The target is a DUF2750 domain-containing protein from Exiguobacterium, possibly just one domain of it.

Target sequence: MFGLSAETDNGWAYAPSIIETTDVLLFFSTPEGALACKAEEWEDYHLIELPLDLFVAGWLPNMADDGLLCGLDWSSDLKGMEYDPETVLETIEEAN

The binder is a nanobody, starting from: EVQLVESGGGLVQAGGSLRLSCVASGITSSLNQIAWYRQPPGNERDWVATIQGGRILYADSVKGRFTVSRDNAKNTLYLQMNSLEPEDTATYYCWDYTTNIWGQGTLVTVSS

This is the structural model for those sequences.
């Protein structure tokens, strides 16, 4: 999984949810998808590859505990579906 | 070349505290992509905590007891371990997952 990160607190690229009062953390299956969103407020962010183990074991459970949502492979205009972290985990487990 | 060295392990009684250090040497980014893992005796490595771009994540088993902090001037990442339990006995490792560099580990033994 790929994303954009800064070195500041809460530096992982996110957008406010349109369906809940929470944030959507953005993740991408390709480096190109992540870099396509690298504009304006995220122009100084860096491309980061998360090992799948850390995404599954660390990120998804902590996001669920914090009530955060996942945005997967959003378009460069920052549009896409919002997923519960638990649903993302189930999808990864089914794809085994 | 990046190298990571853990220190601060030792023997402590249950309920006690230890602070582990992970010192980076060589040319490295500011310790923004580091994970702590631990390996209990006779078991596989388990994820403990991660720092990524200022966001800190914890395993459920350590949440509220362990705290990650960073001192950029010393190029050091800390793992403060409080309310230690015998189940926390393990060799603790830091891992830079962007360069795939592991430290040598530091042993923590928690006695009852």
């Amino acid at each position: 999984m790929f994303g954009l990160s800064a070195e500041t607190d809460n530096g992982w690229a996110y957008a406010p949810s349109i369906i809940e009062t929470t944030d959507v953390l953005l993740f991408f299956s390709t480096p190109e998808g992540a870099l396509a969103c690298k504009a304006e407020e995220w122009e100084d962010y860096h491309l980061i590859e998360l090992p799948l183990d850390l995404f599954v074991a660390g990120w998804l459970p902590n996001m669920a505990d914090d009530g955060l949502l996942c945005g997967l492979d959003w378009s460069s205009d920052l549009k896409g579906m919002e997923y519960d972290p638990e649903t993302v985990l189930e999808t990864i487990e089914e794809a085994n | 070349e990046v190298q990571l060295v853990e220190s601060g392990g030792g023997l402590v009684q249950a309920g006690g505290s230890l602070r582990l250090s992970c010192v980076a040497s060589g040319i490295t980014s500011s310790l923004n992509q580091i994970a702590w893992y631990r390996q209990p005796p006779g078991n596989e490595r388990d994820w403990v905590a991660t720092i990524q771009g200022g966001r800190i994540l914890y395993a459920d088993s350590v949440k509220g007891r362990f705290t990650v902090s960073r001192d950029n001037a010393k190029n050091t990442l800390y793992l403060q371990m409080n309310s230690l339990e015998p189940e926390d006995t393990a060799t603790y490792y830091c891992w830079d997952y962007t360069t795939n560099i592991w430290g040598q580990g530091t042993l923590v033994t928690v006695s009852s």

With each chain numbered sequentially, not by an antibody scheme, the target's site spans a polar stretch from Ser5 to Trp12, strand residues including Leu25, Ile48 and Leu50, and a helical surface from Asp53 to Asp65.

Every structure and outcome here comes from computer prediction, not experiment. Each mutant is compared with the baseline, the best design so far.

## Mutant 1: positions 30 and 97

Problem: In the binder, CDR1's Ser30 grazes target Glu7, and CDR3's Tyr97 rests on target Pro51 and Leu54. What do Ser30→Thr and Tyr97→Met do?

Solution: The modelled interaction gets weaker. Thr30 still only grazes Glu7, while Met97 trades Pro51 for the target's Ile48. Binder Ala35 and Tyr37 also lose Leu54. Losing the ring may loosen this patch, though neither mutation is isolated.

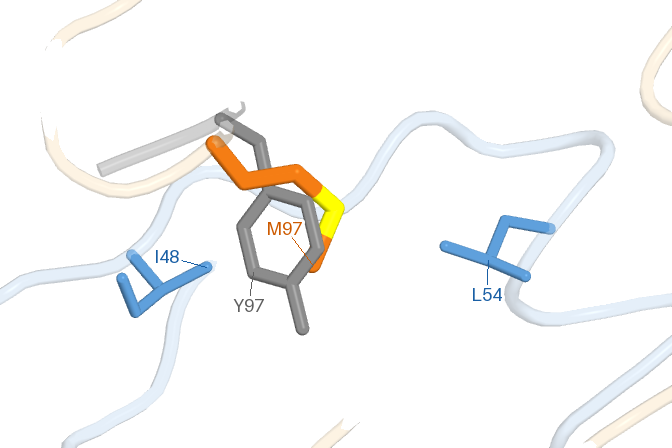
Tyr97→Met by target Ile48 and Leu54, old binder overlaid on the new pose, with the old side chain gray, the new orange and target residues blue. The close-ups each come from a single predicted structure, whose polar contacts are dashed; the discussion ignores those that don't recur across predictions.

## Mutant 2: positions 53 and 97

Problem: CDR2's Gly53 brushes target Ser5 through Thr8 and Gly11, and Tyr97 covers target Pro51 and Leu54. How do Gly53→Val and Tyr97→Ser fare?

Solution: Predicted binding is far weaker, with no reliable pose. Valine may crowd the target's loop, while serine gives up a broad packing surface.

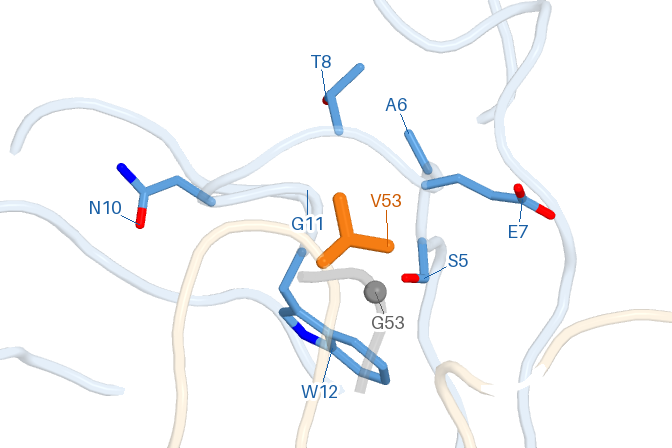
Gly53→Val overlaid on the baseline pose, near target Ser5, Glu7 and Gly11.

## Mutant 3: positions 30 and 58

Problem: Ser30 skims target Glu7, and CDR2's Tyr58 hydrogen-bonds through its backbone to target Asn62. What follows from Ser30→Arg and Tyr58→Gly?

Solution: The modelled interaction is about unchanged. Arg30 forms a salt bridge with Glu7 and a hydrogen bond to target His46. Gly58 keeps the backbone bond, which needs no side chain. Binder Ala35 and Tyr37 lose target Leu54, perhaps offsetting the gains.

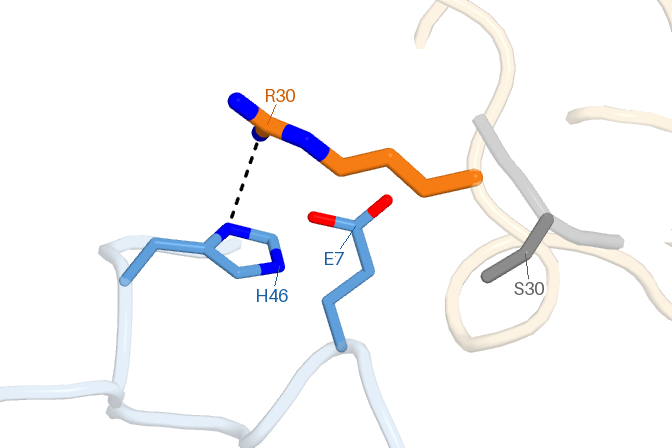
Ser30→Arg with target Glu7 and His46.

## Mutant 4: positions 56 and 97

Problem: CDR2's Ile56 has no steady target contact, and Tyr97 lies against target Pro51 and Leu54. What about Ile56→Arg with Tyr97→Phe?

Solution: The modelled interaction gets stronger, and both mutations enter the baseline. Arg56 just brushes target Asn62, while Phe97 adds target Ile48 and Leu50 to its contacts. A ring without a hydroxyl plausibly suits this hydrophobic patch, though the pair cannot separate the credit.

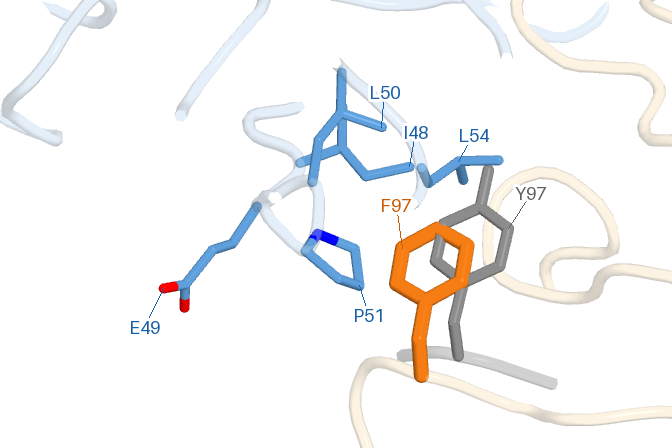
Tyr97→Phe among target Ile48, Leu50, Pro51 and Leu54.

## Mutant 5: positions 57 and 97

Problem: CDR2's Leu57 leans on target Trp59 and Asn62, and Phe97 covers target Ile48, Leu50, Pro51 and Leu54. What do Leu57→Asn and Phe97→Leu do?

Solution: The computed interaction weakens sharply, leaving no dependable pose. Both mutations reduce nonpolar surface, so either could be responsible.

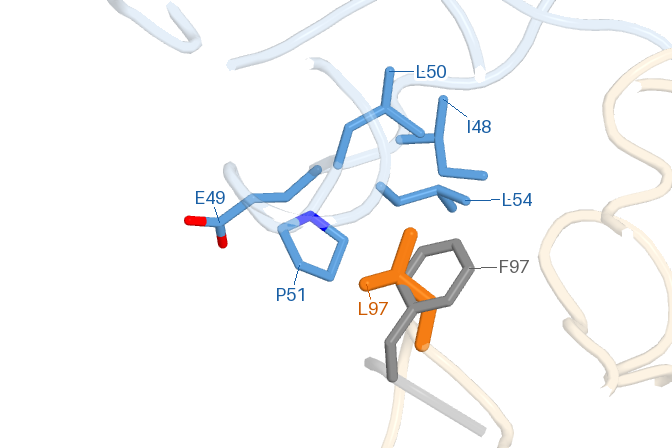
Phe97→Leu overlaid on the baseline pose, beside target Ile48, Pro51 and Leu54.

## Mutant 6: position 53

Problem: Gly53 now shares a backbone-to-backbone hydrogen bond with target Gly11. What happens with Gly53→Arg alone?

Solution: Predicted binding becomes much weaker, and the nanobody finds no clear placement. Backbones this close probably leave no room for arginine.

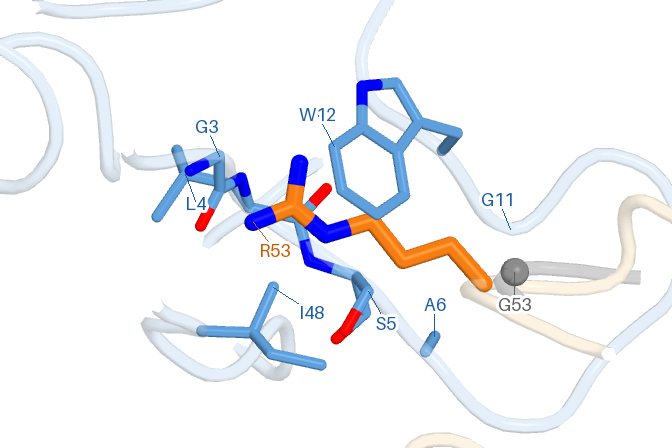
Gly53→Arg overlaid on the baseline pose, near target Ser5, Gly11 and Trp12.

## Mutant 7: position 54

Problem: The neighbouring Gly54 hydrogen-bonds to target Thr8, also backbone to backbone. How does Gly54→Tyr fare?

Solution: The modelled interaction gets far weaker, without a trustworthy pose. Glycine allows backbone angles that other residues resist, and this loop may depend on them.

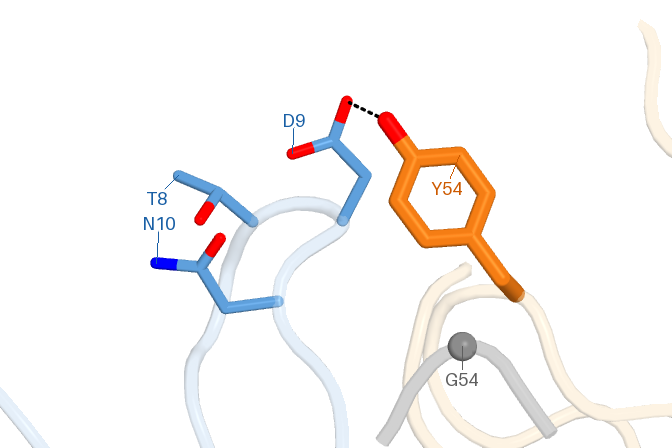
Gly54→Tyr beside target Thr8, Asp9 and Asn10.

## Mutant 8: positions 30 and 53

Problem: Ser30 now hydrogen-bonds to target Glu7, and Gly53 to target Gly11. What comes of Ser30→Val with Gly53→Tyr?

Solution: The result is a much weaker modelled interaction and an uncertain pose. Valine lacks serine's hydroxyl, and tyrosine probably obstructs the backbone pairing.

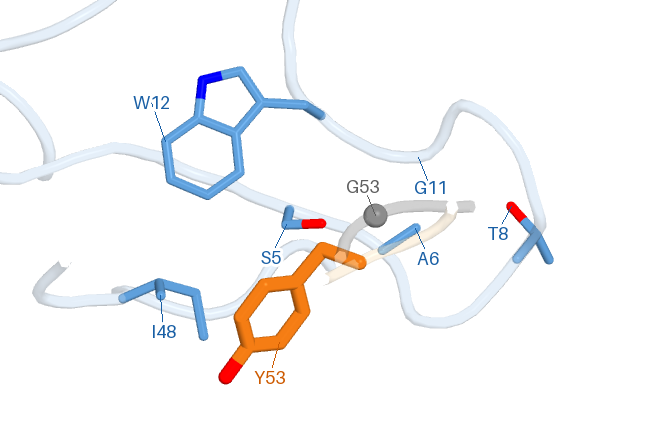
Gly53→Tyr near target Ser5, Gly11 and Trp12.

## Mutant 9: positions 53 and 55

Problem: Gly53 pairs with target Gly11, and CDR2's Arg55 lies along target Leu25 and Trp59. What do Gly53→Arg and Arg55→Phe do together?

Solution: Predicted binding weakens greatly, and no credible pose emerges. Arg53 did this alone, so we learn little about Phe55.

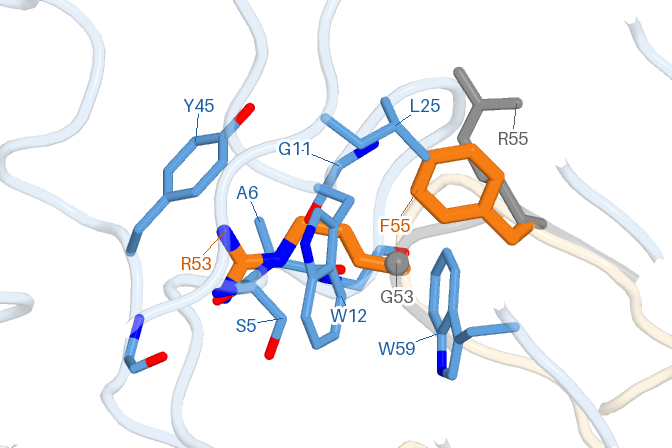
Gly53→Arg and Arg55→Phe overlaid on the baseline pose, near target Gly11, Leu25 and Trp59.

## Mutant 10: positions 54 and 57

Problem: Gly54 bonds to the backbone of target Thr8, and Leu57 touches target Trp59 and Asn62. What about Gly54→Asp with Leu57→Met?

Solution: The modelled interaction is far weaker, with no settled pose. Methionine is a mild substitution, so suspicion falls on losing the glycine and adding negative charge near target Asp9.

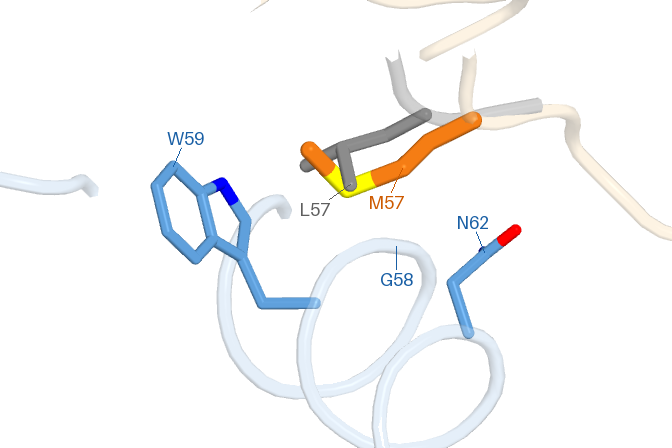
Leu57→Met beside target Gly58, Trp59 and Asn62.

## Mutant 11: position 97

Problem: Phe97 spans target Ile48, Leu50, Pro51 and Leu54. What does Phe97→Val do?

Solution: The modelled interaction gets weaker. Val97 reaches only Pro51, although binder Gln33 picks up Ile48. Valine is hydrophobic but apparently too short to cover the patch.

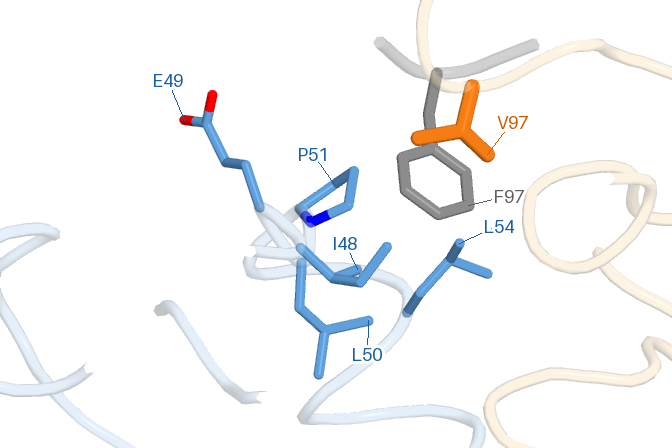
Phe97→Val facing target Ile48, Leu50, Pro51 and Leu54.

## Mutant 12: position 30

Problem: Ser30 donates a hydrogen bond to target Glu7. How does Ser30→Arg fare alone on this baseline?

Solution: Predicted binding is much weaker, and the pose becomes unreliable. The same mutation was tolerated alongside Gly58 in the starting design, where Ser30 only skimmed Glu7. Its effect seems to depend on context, for reasons the contacts leave unclear.

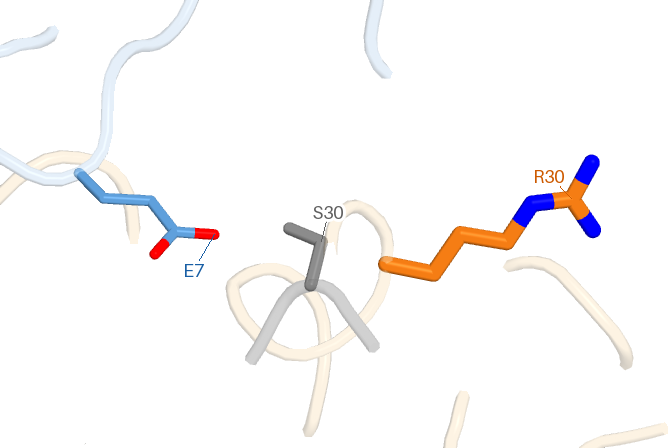
Ser30→Arg overlaid on the baseline pose, beside target Glu7.

## Mutant 13: positions 53 and 56

Problem: Gly53 bonds to target Gly11, while Arg56 grazes target Asn62. What follows from Gly53→Arg and Arg56→Glu?

Solution: The computed interaction gets far weaker, with no convincing placement. Arg53 is enough to explain this, masking any effect of the charge reversal.

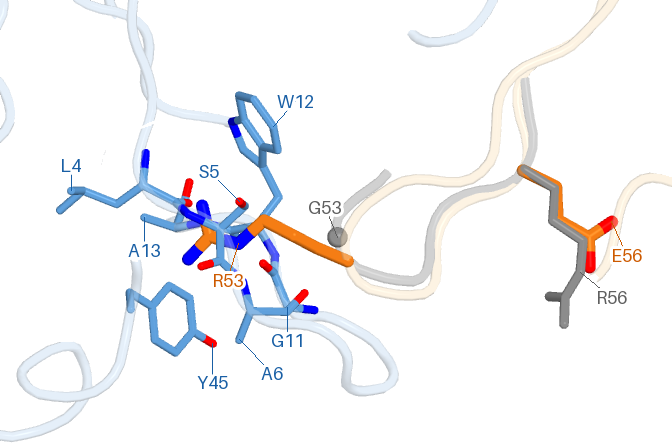
Gly53→Arg and Arg56→Glu overlaid on the baseline pose, with target Ser5, Gly11 and Trp12.

## Mutant 14: positions 32 and 55

Problem: CDR1's Asn32 hydrogen-bonds to target Ser5 and the backbone of Ala6, and Arg55 rests on target Leu25 and Trp59. What do Asn32→Asp and Arg55→His do?

Solution: The modelled interaction strengthens, and this pair joins the baseline. Asp32 keeps the Ser5 bond despite lying near negatively charged target Glu7, and His55 keeps both contacts. Binder Leu31 gains a backbone hydrogen bond to Glu7, Asn72 meets that same residue, and Gln52 regains target Trp12. The benefit may come from these surrounding adjustments, and cannot be assigned to either mutation.

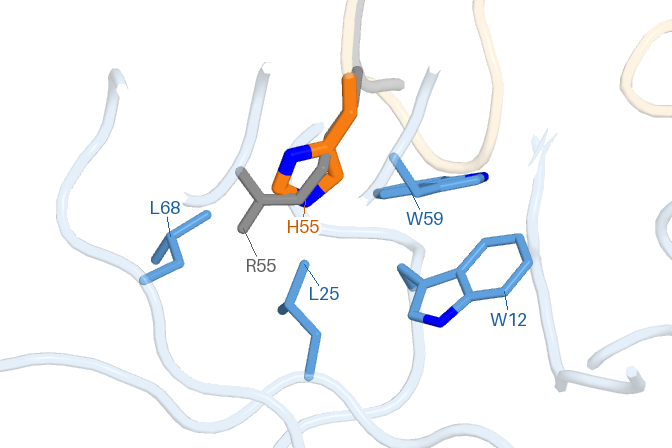
Arg55→His among target Trp12, Leu25, Trp59 and Leu68.

## Mutant 15: positions 31 and 54

Problem: The backbones of Leu31 and Gly54 hydrogen-bond to target Glu7 and Thr8, respectively. How do Leu31→Met and Gly54→Leu fare?

Solution: Predicted binding weakens steeply, leaving the pose unresolved. Methionine could in principle keep a backbone bond, so losing Gly54 is the likelier cause.

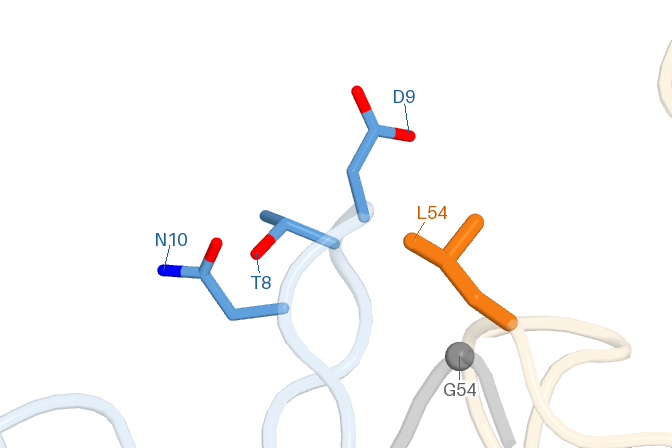
Gly54→Leu beside target Thr8, Asp9 and Asn10.

## Mutant 16: position 52

Problem: CDR2's Gln52 touches target Trp12 and Trp59, hydrogen-bonding to the latter. What happens with Gln52→Met?

Solution: The modelled interaction gets stronger, and Met52 is carried forward. It gives up the hydrogen bond but keeps both tryptophans and adds target Leu50, which Phe97 releases. A flexible nonpolar chain probably suits this greasy pocket better than an amide does.

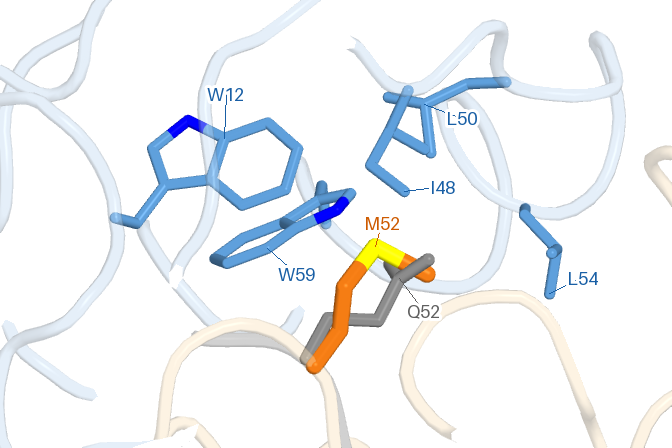
Gln52→Met among target Trp12, Leu50 and Trp59.

## Mutant 17: position 32

Problem: Asp32 hydrogen-bonds to target Ser5 and sits near the like charge of target Glu7. What does Asp32→Lys do?

Solution: The computed interaction weakens. Lys32 forms a salt bridge with Glu7, but the Ser5 bond disappears, as do Glu7's contacts with binder Leu31, Arg70 and Asn72. One charge pair apparently cannot replace that network.

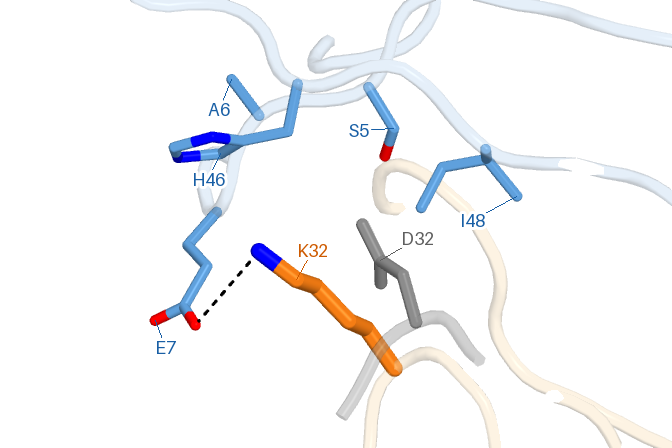
Asp32→Lys near target Ser5 and Glu7.

## Mutant 18: position 53

Problem: Gly53 now makes backbone hydrogen bonds with both target Gly11 and Trp12. What about Gly53→Tyr alone?

Solution: The modelled interaction gets much weaker, with no reliable pose. Like every replacement tried here, tyrosine probably keeps the two backbones apart.

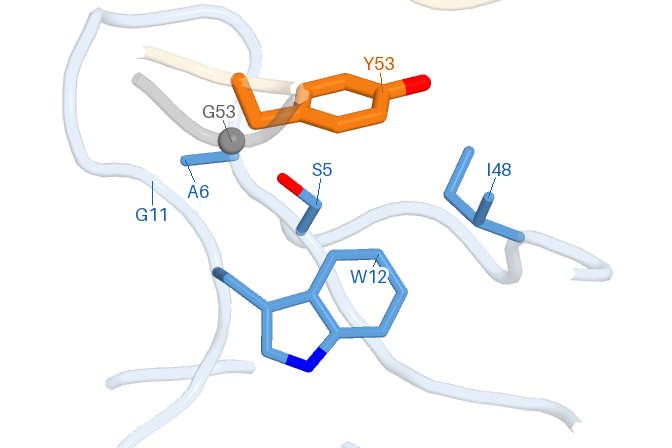
Gly53→Tyr near target Ser5, Gly11 and Trp12.

## Mutant 19: position 97

Problem: Phe97 sits against target Ile48, Pro51 and Leu54. What does Phe97→Tyr do?

Solution: Predicted binding gets weaker. Tyr97 loses Ile48, although binder Gly53 gains a backbone bond to target Ser5. Only a hydroxyl has been added, suggesting that this patch prefers a wholly nonpolar ring.

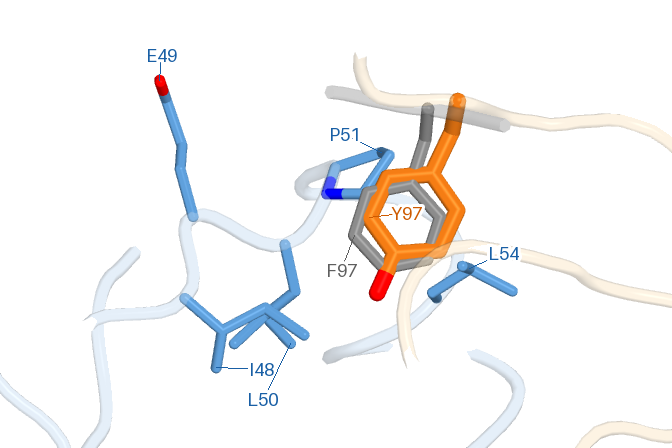
Phe97→Tyr facing target Ile48, Pro51 and Leu54.

## What this target wants

The best design combines Asn32→Asp, Gln52→Met, Arg55→His, Ile56→Arg and Tyr97→Phe. Its modelled interaction is far stronger than the starting design's, though the predicted interface is only moderately certain.

Final sequence: EVQLVESGGGLVQAGGSLRLSCVASGITSSLDQIAWYRQPPGNERDWVATIMGGHRLYADSVKGRFTVSRDNAKNTLYLQMNSLEPEDTATYYCWDFTTNIWGQGTLVTVSS

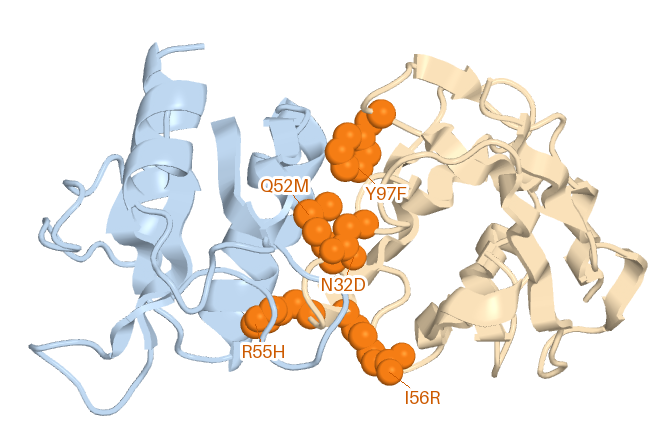
The final complex, with the target pale blue, the binder pale orange and side chains that differ from the start as orange spheres.

The predictions favor glycine at binder positions 53 and 54, where CDR2 pairs with the backbone of target Thr8, Gly11 and Trp12. Every mutant that replaced either glycine lost its dependable pose.

They also favor nonpolar side chains that fit: Met52 against target Trp12, Leu50 and Trp59, and Phe97 across target Ile48, Pro51 and Leu54. His55 and Leu57 add contact with Trp59, and framework Trp47 lies on the target's helix, though their individual contributions remain untested.

Around target Ser5 and Glu7, the predictions favor short polar residues, Ser30 and Asp32, in a hydrogen-bond network that includes the binder's Leu31 backbone, Arg70 and Asn72. They argue against adding side chains at the two glycines, shrinking or hydroxylating Phe97, and disrupting that network for a salt bridge to Glu7.